Nanobody designs against a bacterial cell wall hydrolase SleB domain-containing protein

Target sequence: MLNIESELHELAITTWLESSSEGFCGMLAVAHVILNRVEDKRWPGTIRSVVHQPYQFSCWNSDQGMDNWRAYRLEAIHESPAWKECLKVCCGAYFGFLPDPTDGSCHYLVSEIADRTHWAEGVEPTVVIGAHSFFNNVD

Starting nanobody, numbered sequentially along the chain: QVQLQESGGGLVQPGGSLRLSCAASGDIRSFYAMGWYRQSPGKQRELVATIVLRDLILHVYSVKGRFTISRENAKNAWYLQMNSLKPEDTGVYYCHAARDRRDSSWGQGTQVTVSS

Computed backbone of the complex, before any changes:
């Protein structure tokens, strides 16, 4: 059974792990990419399935270094000032209160690595928000 | 479909206060989002404030510190306390509630006019 609280928790945890240092706009953008994927037939139809796809969100990669980093981060999540903001952002995105700043993007990356990323080579970002570049024109 | 009814709008001088109420036909404990939007003439409807997941509050930046959203489960209603009103707060205020991403309802709207 799809549980709305569980879906929102998956969205918020993933968004926080991926973008908590980016502030309101950066977190909103990442949350919308996840939600855009859920609505796109190229991806699975639930937030849980989208965020746990292998190699799509490095915060969920299964290796010792990432497992340790994730555990360390999650242990302190309630002390993070960004966590409550991330929850608000993700709920706002999910319920449609906060518009998509990425123009329907399903792909993003850290802007510094765009020239070293195969699918982004020669592709202009749709929008840049904080340290991330967002793309609605890939595949 | 849950029916929502706003009340408490009116004409007020700048610096004044109003308290808006939203009454719902269904049990408000079933909503994951409940809030207020406003629409000024010639503008799109915009979020003012919302309560999500029972207790997380999101305000539009221009009303932070002046407006307070709250809910009262016993009266099956939620409220917008508007203090330090400015002419730019003039508009039609709508209550909004959602049980799910695609299951939401809007009220009919109540006019708030702030003029000297």
């Amino acid at each position: 059974m799809l549980n709305i609280e569980s879906e929102l928790h998956e969205l918020a945890i993933t968004t926080w792990l991926e973008s908590s240092s980016e502030g309101f706009c950066g977190m909103l953008a990442v949350a919308h990419v996840i939600l855009n994927r859920v609505e796109d037939k190229r991806w699975p139809g639930t937030i849980r399935s989208v965020v746990h796809q292998p190699y799509q969100f490095s915060c969920w990669n299964s290796d010792q270094g990432m497992d340790n980093w994730r555990a360390y981060r999650l242990e302190a999540i309630h002390e993070s000032p960004a966590w409550k903001e991330c929850l608000k952002v993700c709920c706002g995105a999910y319920f449609g209160f906060l518009p998509d700043p990425t123009d329907g993007s399903c792909h993003y990356l850290v802007s510094e690595i765009a020239d070293r990323t195969h699918w982004a080579e020669g592709v202009e970002p749709t929008v840049v928000i904080g340290a991330h570049s967002f793309f609605n024109n890939v595949d | 479909q849950v029916q929502l009814q706003e009340s408490g709008g009116g004409l007020v001088q700048p610096g004044g206060s109003l308290r808006l109420s939203c009454a719902a036909s269904g049990d408000i404990r079933s909503f994951y989002a409940m809030g207020w939007y406003r629409q000024s003439p010639g503008k799109q409807r915009e979020l003012v404030a919302t309560i999500v997941l029972r207790d997380l509050i999101l305000h539009v930046y221009s009303v932070k510190g002046r407006f307070t959203i709250s809910r009262e489960n016993a009266k099956n209603a939620w409220y917008l306390q508007m203090n330090s009103l400015k002419p730019e707060d003039t508009g039609v205020y709508y209550c909004h509630a959602a049980r799910d991403r695609r299951d939401s309802s809007w009220g009919q709207g109540t006019q708030v006019t702030v003029s000297s």

All structures and binding outcomes here are computed predictions, and none has been tested by experiment.

Design 1. L53→A/D100→V was predicted to diminish binding sharply. In the starting nanobody, L53 in CDR2 lay against target L8 and C91, while D100 in CDR3 touched target I4 and hydrogen-bonded to target Y94. Alanine shortened a hydrophobic side chain and valine removed a hydrogen-bond acceptor. Either could have mattered, but the variant had no reliable placement on the target. The starting nanobody remained the working design.

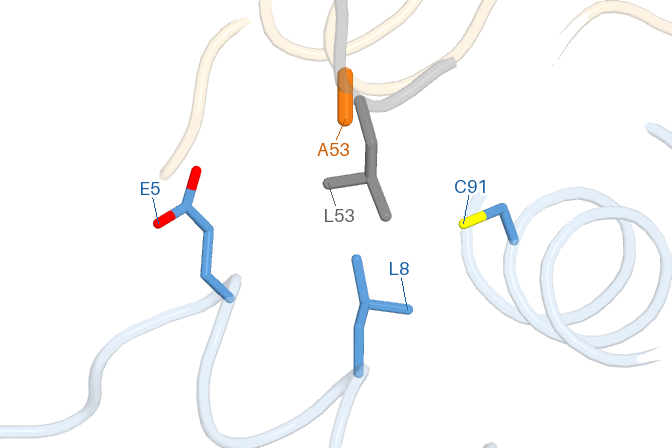
L53→A overlaid on the earlier pose near target E5, L8 and C91, with the old side chain gray, the new one orange and target residues blue. The close-ups each come from a single predicted structure, whose polar contacts are dashed; a bond that most other predictions lack is treated as absent in the text.

Design 2. With L56→K/R101→S/R102→A, the modelled interface deteriorated severely. Both CDR3 arginines had formed salt bridges with target E39, and R101 also rested against target L35 and Y94. Serine and alanine offered neither the charge nor the reach. In CDR2, lysine put a charge where L56 had met the hydrophobic target L87. No dependable complex emerged to separate these effects, and the replacements were dropped.

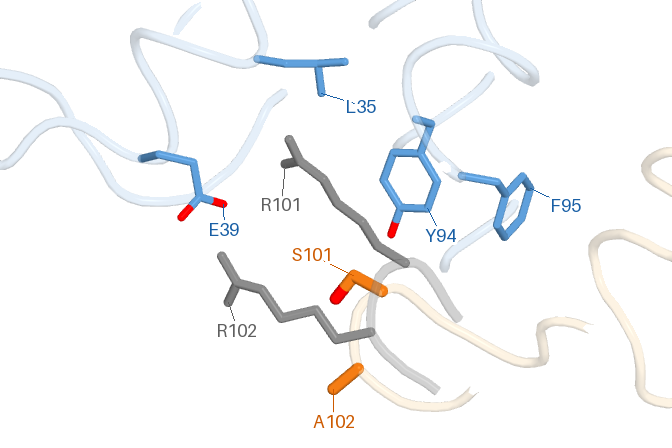
R101→S/R102→A overlaid on the earlier pose near target L35, E39 and Y94.

Design 3. Predicted binding was greatly reduced by V52→I/D100→N/R101→Y. V52 in CDR2 had contacted target C91 and F97, and isoleucine added only a little bulk there. Asparagine kept the size of D100 without its charge. Tyrosine at 101 was the most drastic change, since it could not reproduce the salt bridge to target E39. That was a plausible cause, though the binding mode was too uncertain to confirm it. None was kept.

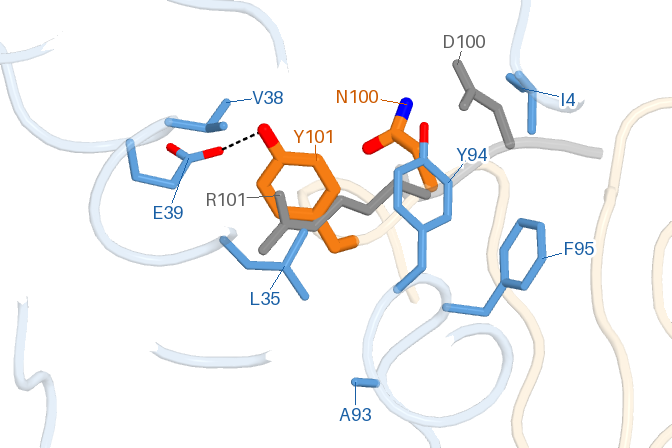
R101→Y/D100→N beside target I4, L35, E39 and Y94.

Design 4. A33→W/L56→D/L58→R left predicted binding far weaker. A33 in CDR1 had sat against target F95 and F97, where there may have been no room for tryptophan. Aspartate replaced the hydrophobic contact between L56 and target L87 with a charge, while L58 in CDR2 had only grazed target K88. The variant found no convincing position, so blame could not be assigned, and the working design stood.

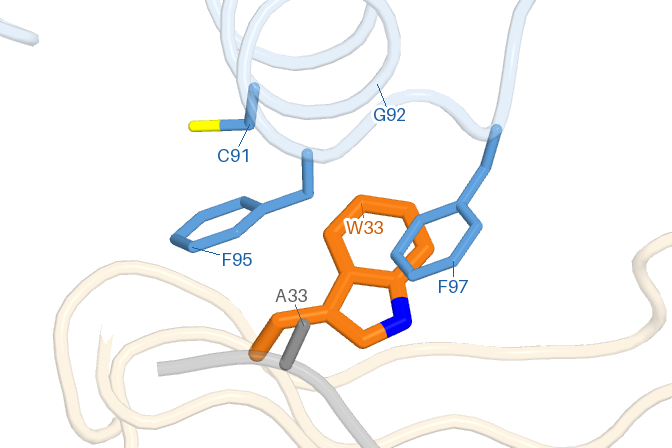
A33→W beside target C91, G92, F95 and F97.

Design 5. Y32→M/D100→W left predicted binding essentially unchanged. Methionine in CDR1 retained the contacts of Y32 with target I4 and F95 but not E5. Tryptophan gave up the I4 contact and Y94 hydrogen bond to lie against target E39 and Y94. The nanobody shifted: R101 gained hydrogen bonds to target H32 and the L35 backbone, and V52 reached target F95, but CDR2 lost its contacts with target C91 and L87. The gains and losses apparently cancelled, and the pair was not adopted.

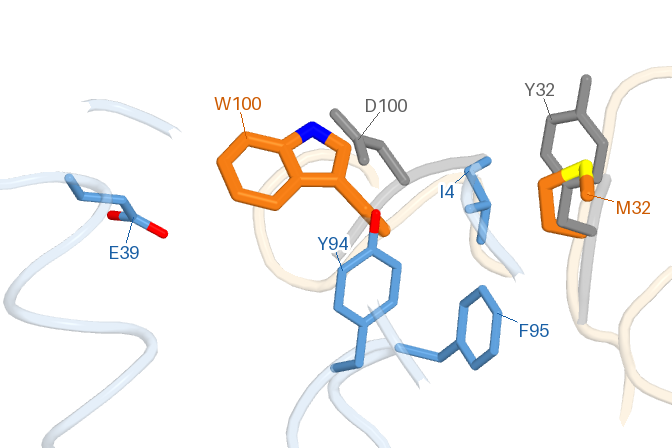
Y32→M/D100→W near target I4, E39, Y94 and F95, with the old binder overlaid on the new pose.

Design 6. After L53→Y/I57→Y/D100→E, predicted binding was about the same. Tyrosine at 53 preserved the contacts with target L8 and C91 and added packing and a hydrogen bond to target E5. CDR2 position 57 still bonded to target K88, through a backbone interaction that needed no particular side chain. Glutamate at 100 lost the Y94 hydrogen bond and only brushed target I4 and F95. Small contact gains and losses elsewhere brought no net benefit, and the working design was retained.

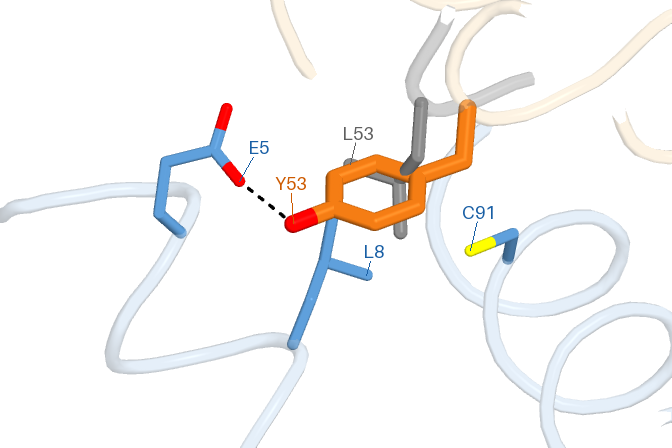
L53→Y beside target E5, L8 and C91.

Design 7. The modelled interface deteriorated markedly with L53→Q/L58→D/R101→K. Glutamine put a polar group where leucine had met target L8 and C91, and aspartate introduced a negative charge at the lightly engaged position 58. Lysine kept the charge of R101 but lacked its flat guanidinium group, which may have suited the site between target L35, E39 and Y94. With no trustworthy pose and other replacements present, this remained an inference. The set was discarded.

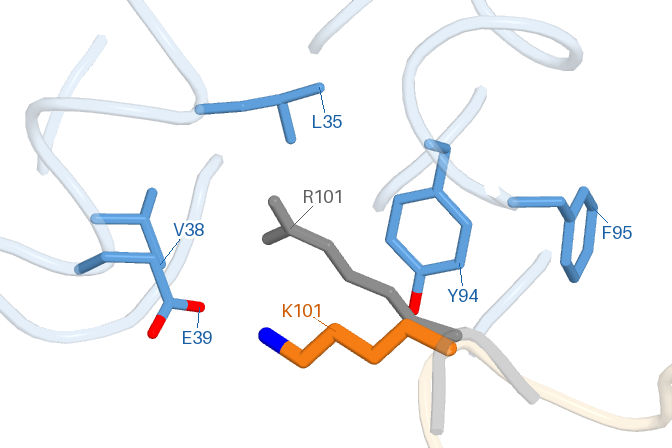
R101→K overlaid on the earlier pose near target L35, E39 and Y94.

Design 8. L53→I/H96→W/R101→I was predicted to diminish binding heavily, and was not carried forward. Isoleucine at 53 changed the shape presented to target L8 and C91. Tryptophan enlarged CDR3 residue H96, which had lain against target F97, and may have crowded that ring. Isoleucine at 101 kept hydrophobic character for target L35 and Y94 but offered nothing to E39. The nanobody could not be placed with any certainty.

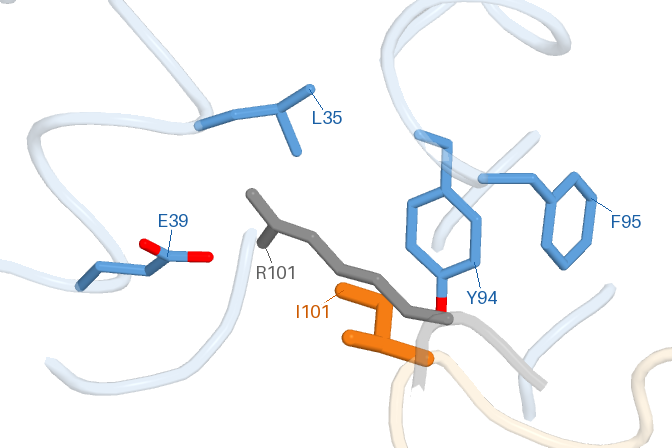
R101→I beside target L35, E39, Y94 and F95.

Design 9. For Y32→F/L58→Q/R101→Y, predicted binding was again much reduced. Phenylalanine kept the ring that had touched target I4, E5 and F95, and glutamine replaced a leucine with little target contact. Because these changes looked mild, suspicion fell on the loss of R101 and its salt bridge to target E39, although no well-defined complex was available to check. The starting nanobody stayed in place.

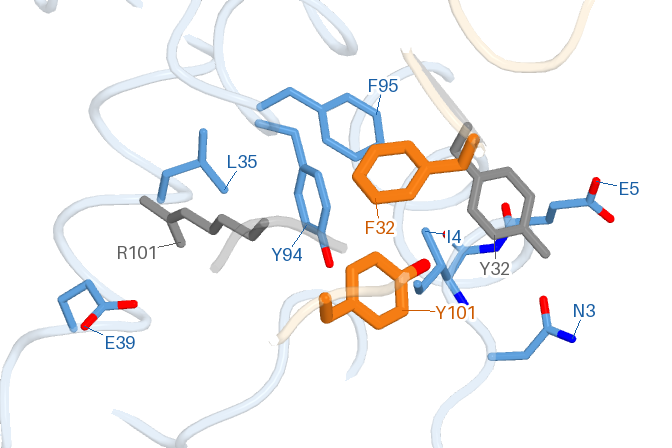
R101→Y/Y32→F overlaid on the earlier pose near target I4, E5, E39 and Y94.

Design 10. R54→Y/I57→T/D100→S was predicted to boost binding. CDR2 position 54 had no persistent target contact before or after, and threonine kept the backbone hydrogen bond to target K88. Serine lost the bond to target Y94 and only skimmed I4 and F95. The gains lay elsewhere: framework Y37 hydrogen-bonded to the target F97 backbone, L56 reached target K88 and L58 met target F24, while L53 left target L8. Similar changes had brought no benefit in design 6, so the contacts did not fully explain the result. This became the working design.

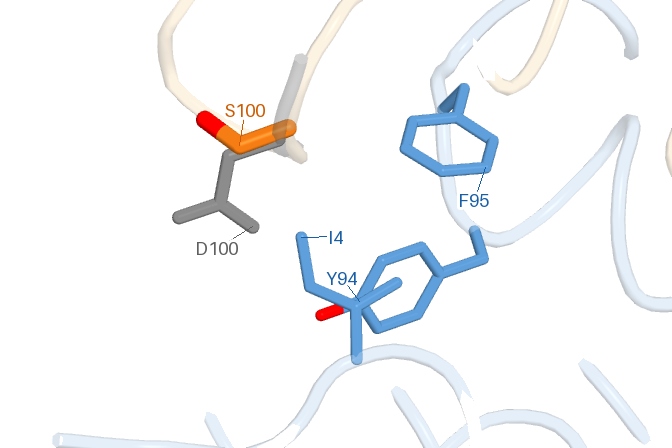
D100→S beside target I4, Y94 and F95.

Design 11. The modelled interface improved with L58→R/A98→H. Arginine kept the contact with target F24 and formed a salt bridge with target E85, at the price of lying near the positive K88. In CDR3, A98 had touched only target F95, whereas the histidine ring met both F95 and F97. V52 gained contact with target F97 and L53 with L87, while H96 and the Y37 hydrogen bond lost hold of F97, and Y32 left target E5. Either replacement could have supplied the gain, and both were carried forward. L58→R had also been in design 4, suggesting that its companions caused that loss.

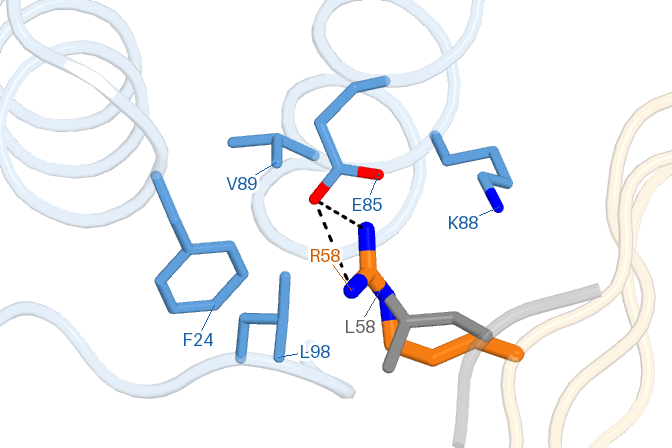
L58→R beside target F24, E85 and K88.

Design 12. Predicted binding was improved by V52→F/R102→Y/S104→G. Phenylalanine kept valine's contacts with target C91 and F97 and extended to K88 and G92, probably filling space left by the tiny glycine. Tyrosine at 102 exchanged the salt bridge with target E39 for a hydrogen bond and packing, so a charge was not essential there. CDR3 position 104 stayed clear of the target. L53 moved from target L87 and C91 to E5, which Y54 now touched and hydrogen-bonded, and R58 no longer crowded target K88. No single replacement could be credited, and all three entered the working design.

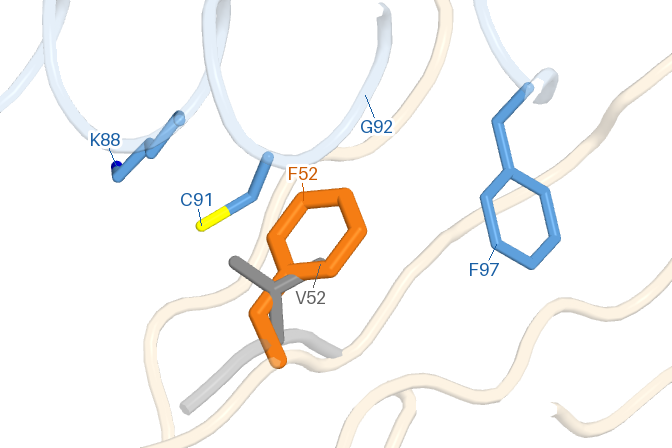
V52→F beside target K88, C91, G92 and F97.

Design 13. S100→I/R101→L reduced predicted binding drastically. In the working design, S100 had been peripheral, while R101 lay against target L35 and Y94, paired with E39 and hydrogen-bonded to the Y94 backbone. The variant bound in a different pose, with I100 against target H9, I13 and W83, and L101 against target I13 and I77. Leucine could not make the arginine's polar interactions, and the new hydrophobic contacts apparently did not compensate. The pair was dropped.

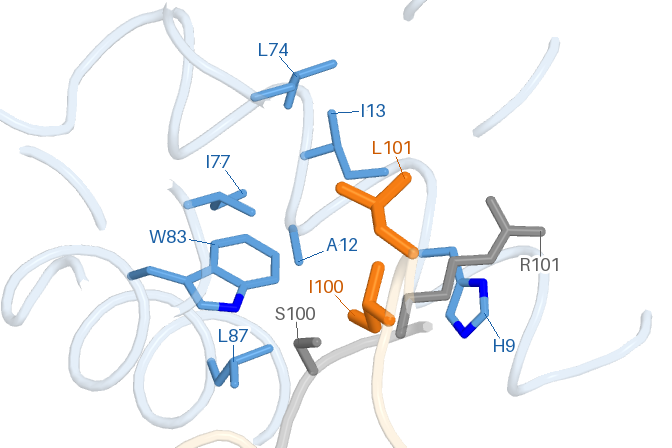
R101→L/S100→I near target H9, I13, I77 and W83, with the old binder overlaid on the new pose.

Design 14. With F52→R/L56→M/R101→Y, the modelled interface deteriorated badly. Arginine put a charge where F52 had fitted among target K88, C91, G92 and F97, a mostly nonpolar spot with a like charge beside it. Methionine was a conservative substitute for L56 against target L87 and K88. Tyrosine again removed the R101 salt bridge to target E39. No credible pose resulted, and the working design was unchanged.

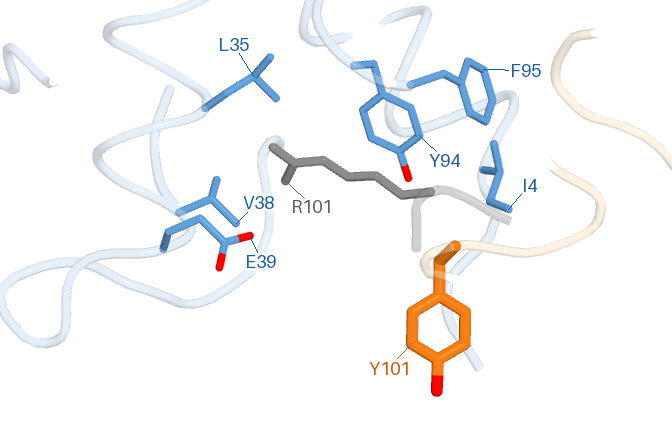
R101→Y overlaid on the earlier pose near target L35, E39 and Y94.

Design 15. Y32→I/R99→Y was predicted to diminish binding greatly. Y32 had rested on target I4 and F95, whereas R99 in CDR3 had made only glancing contact with I4. Since methionine at 32 had been tolerated in design 5, a simple need for a ring seemed unlikely. The shorter, branched isoleucine may have fitted poorly, or tyrosine may have disturbed CDR3. The placement was too uncertain to decide, and neither was kept.

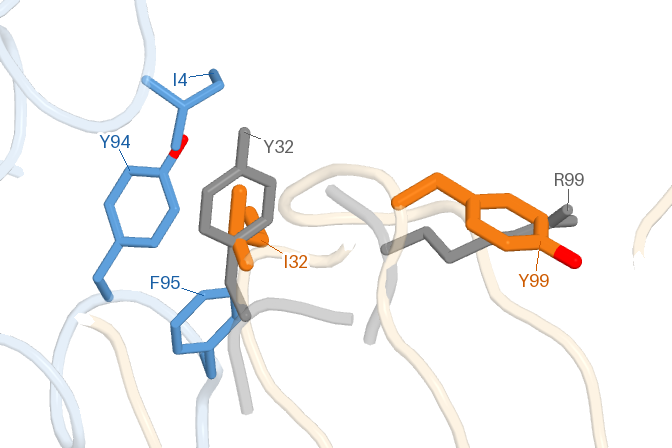
Y32→I/R99→Y beside target I4, Y94 and F95.

Design 16. Predicted binding was far lower with G35→K/S100→P. G35 in CDR1 had lain at the edge of target F97, and S100 had lightly touched target I4 and F95. The nanobody took up another pose, in which K35 had no lasting target contact and P100 met target W69. Lysine may have obstructed the space for F97, or proline may have bent the loop carrying R101. Both were set aside.

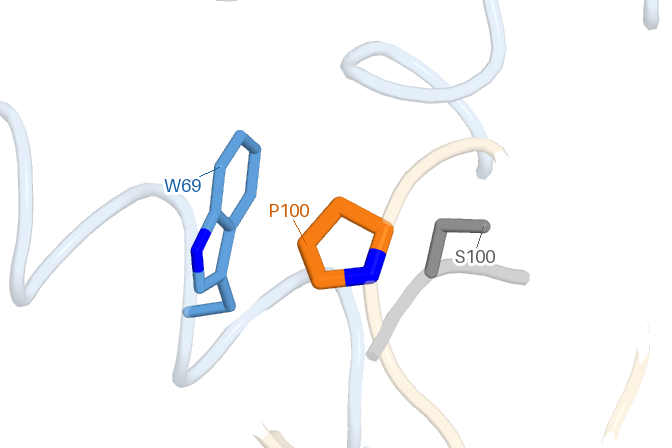
S100→P beside target W69, with the old binder overlaid on the new pose.

Design 17. L53→M/R58→L/S100→D reduced predicted binding. Methionine added target L8 to the E5 contact, leucine at 58 met target L98 instead of F24, and aspartate remained as peripheral as serine. F52 exchanged target K88 for F95, Y54 lost its packing against target E5, and H98 lost a hydrogen bond to the target F95 backbone. These losses may have outweighed the new contacts. The reversions at 58 and 100 were not tested separately, and the working design stood.

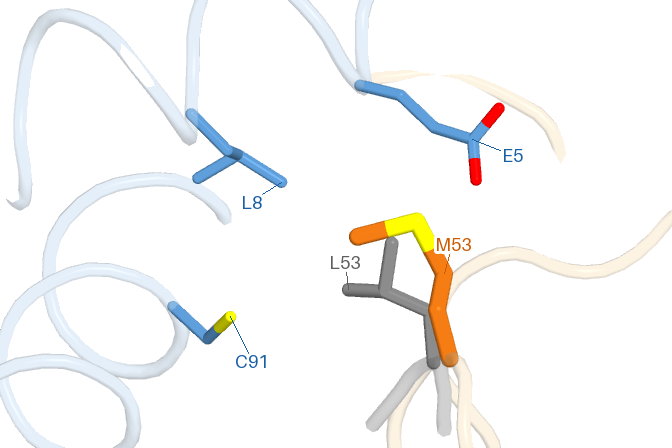
L53→M beside target E5, L8 and C91.

Design 18. The modelled interface deteriorated steeply with A33→Y/F52→W. Both replacements added bulk around target F97: A33 had touched it along with F95, and F52 along with K88, C91 and G92. Overcrowding was a reasonable inference, consistent with A33→W in design 4, but no reliable complex showed which ring was responsible. Neither was adopted.

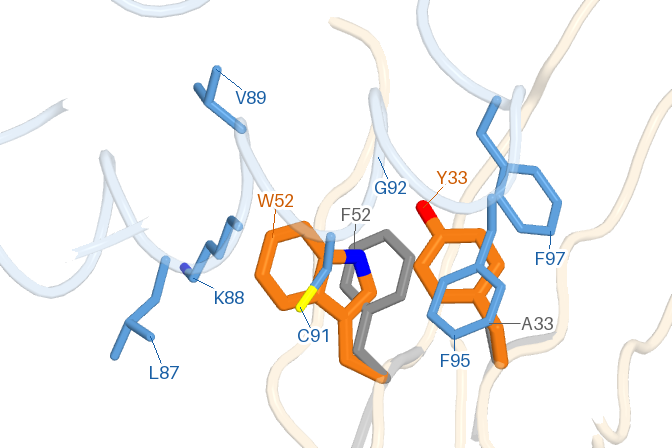
F52→W/A33→Y overlaid on the earlier pose near target K88, C91, F95 and F97.

Design 12 was the best overall, with a confidently modelled interface and predicted binding far above that of the starting nanobody. It carried V52→F/R54→Y/I57→T/L58→R/A98→H/D100→S/R102→Y/S104→G.

Final sequence: QVQLQESGGGLVQPGGSLRLSCAASGDIRSFYAMGWYRQSPGKQRELVATIFLYDLTRHVYSVKGRFTISRENAKNAWYLQMNSLKPEDTGVYYCHAHRSRYDGSWGQGTQVTVSS

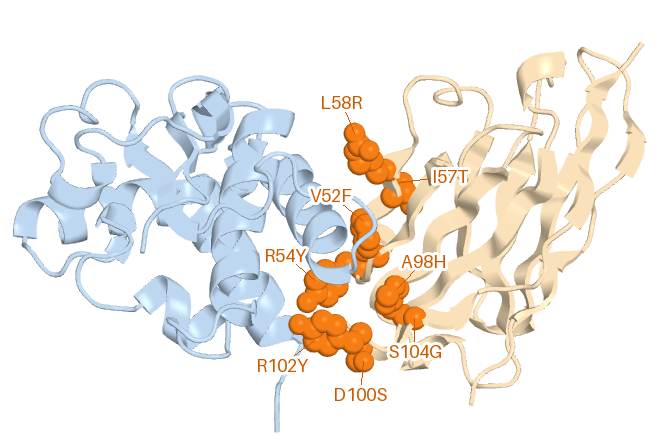
The final complex, with the target pale blue, the nanobody pale orange and side chains that differ from the start shown as orange spheres.

The predictions favored a binder that enclosed target F97 and covered neighboring F95. In the final model, nanobody A33, Y37, L47, T50, F52, H96 and H98 surrounded F97, while Y32, A33 and H98 met F95. The preferred combination was a small residue at 33, phenylalanine at 52 over target C91 and G92, and histidine at 98, which could both pack and hydrogen-bond to the F95 backbone.

Around that core, the models favored arginine at nanobody position 101, reaching past target L35 and Y94 to E39, and accepted a hydrogen-bonding tyrosine at 102. In CDR2, Y54 bonded to target E5, hydrophobic L56 covered target L87 and K88, and the backbone at 57 bonded to K88. R58 lay against target F24, although its salt bridge to E85 did not persist in the final model. Position 100 tolerated varied side chains, with serine in the best design.

The predictions argued most consistently against replacing R101, since serine, tyrosine, lysine, isoleucine and leucine all accompanied large losses. They also disfavored designs with large rings at 33, tryptophan at 52 or 96, a charge at 35, 52 or 56, or proline at 100. Every design combined several replacements, so these preferences remained inferences about individual positions.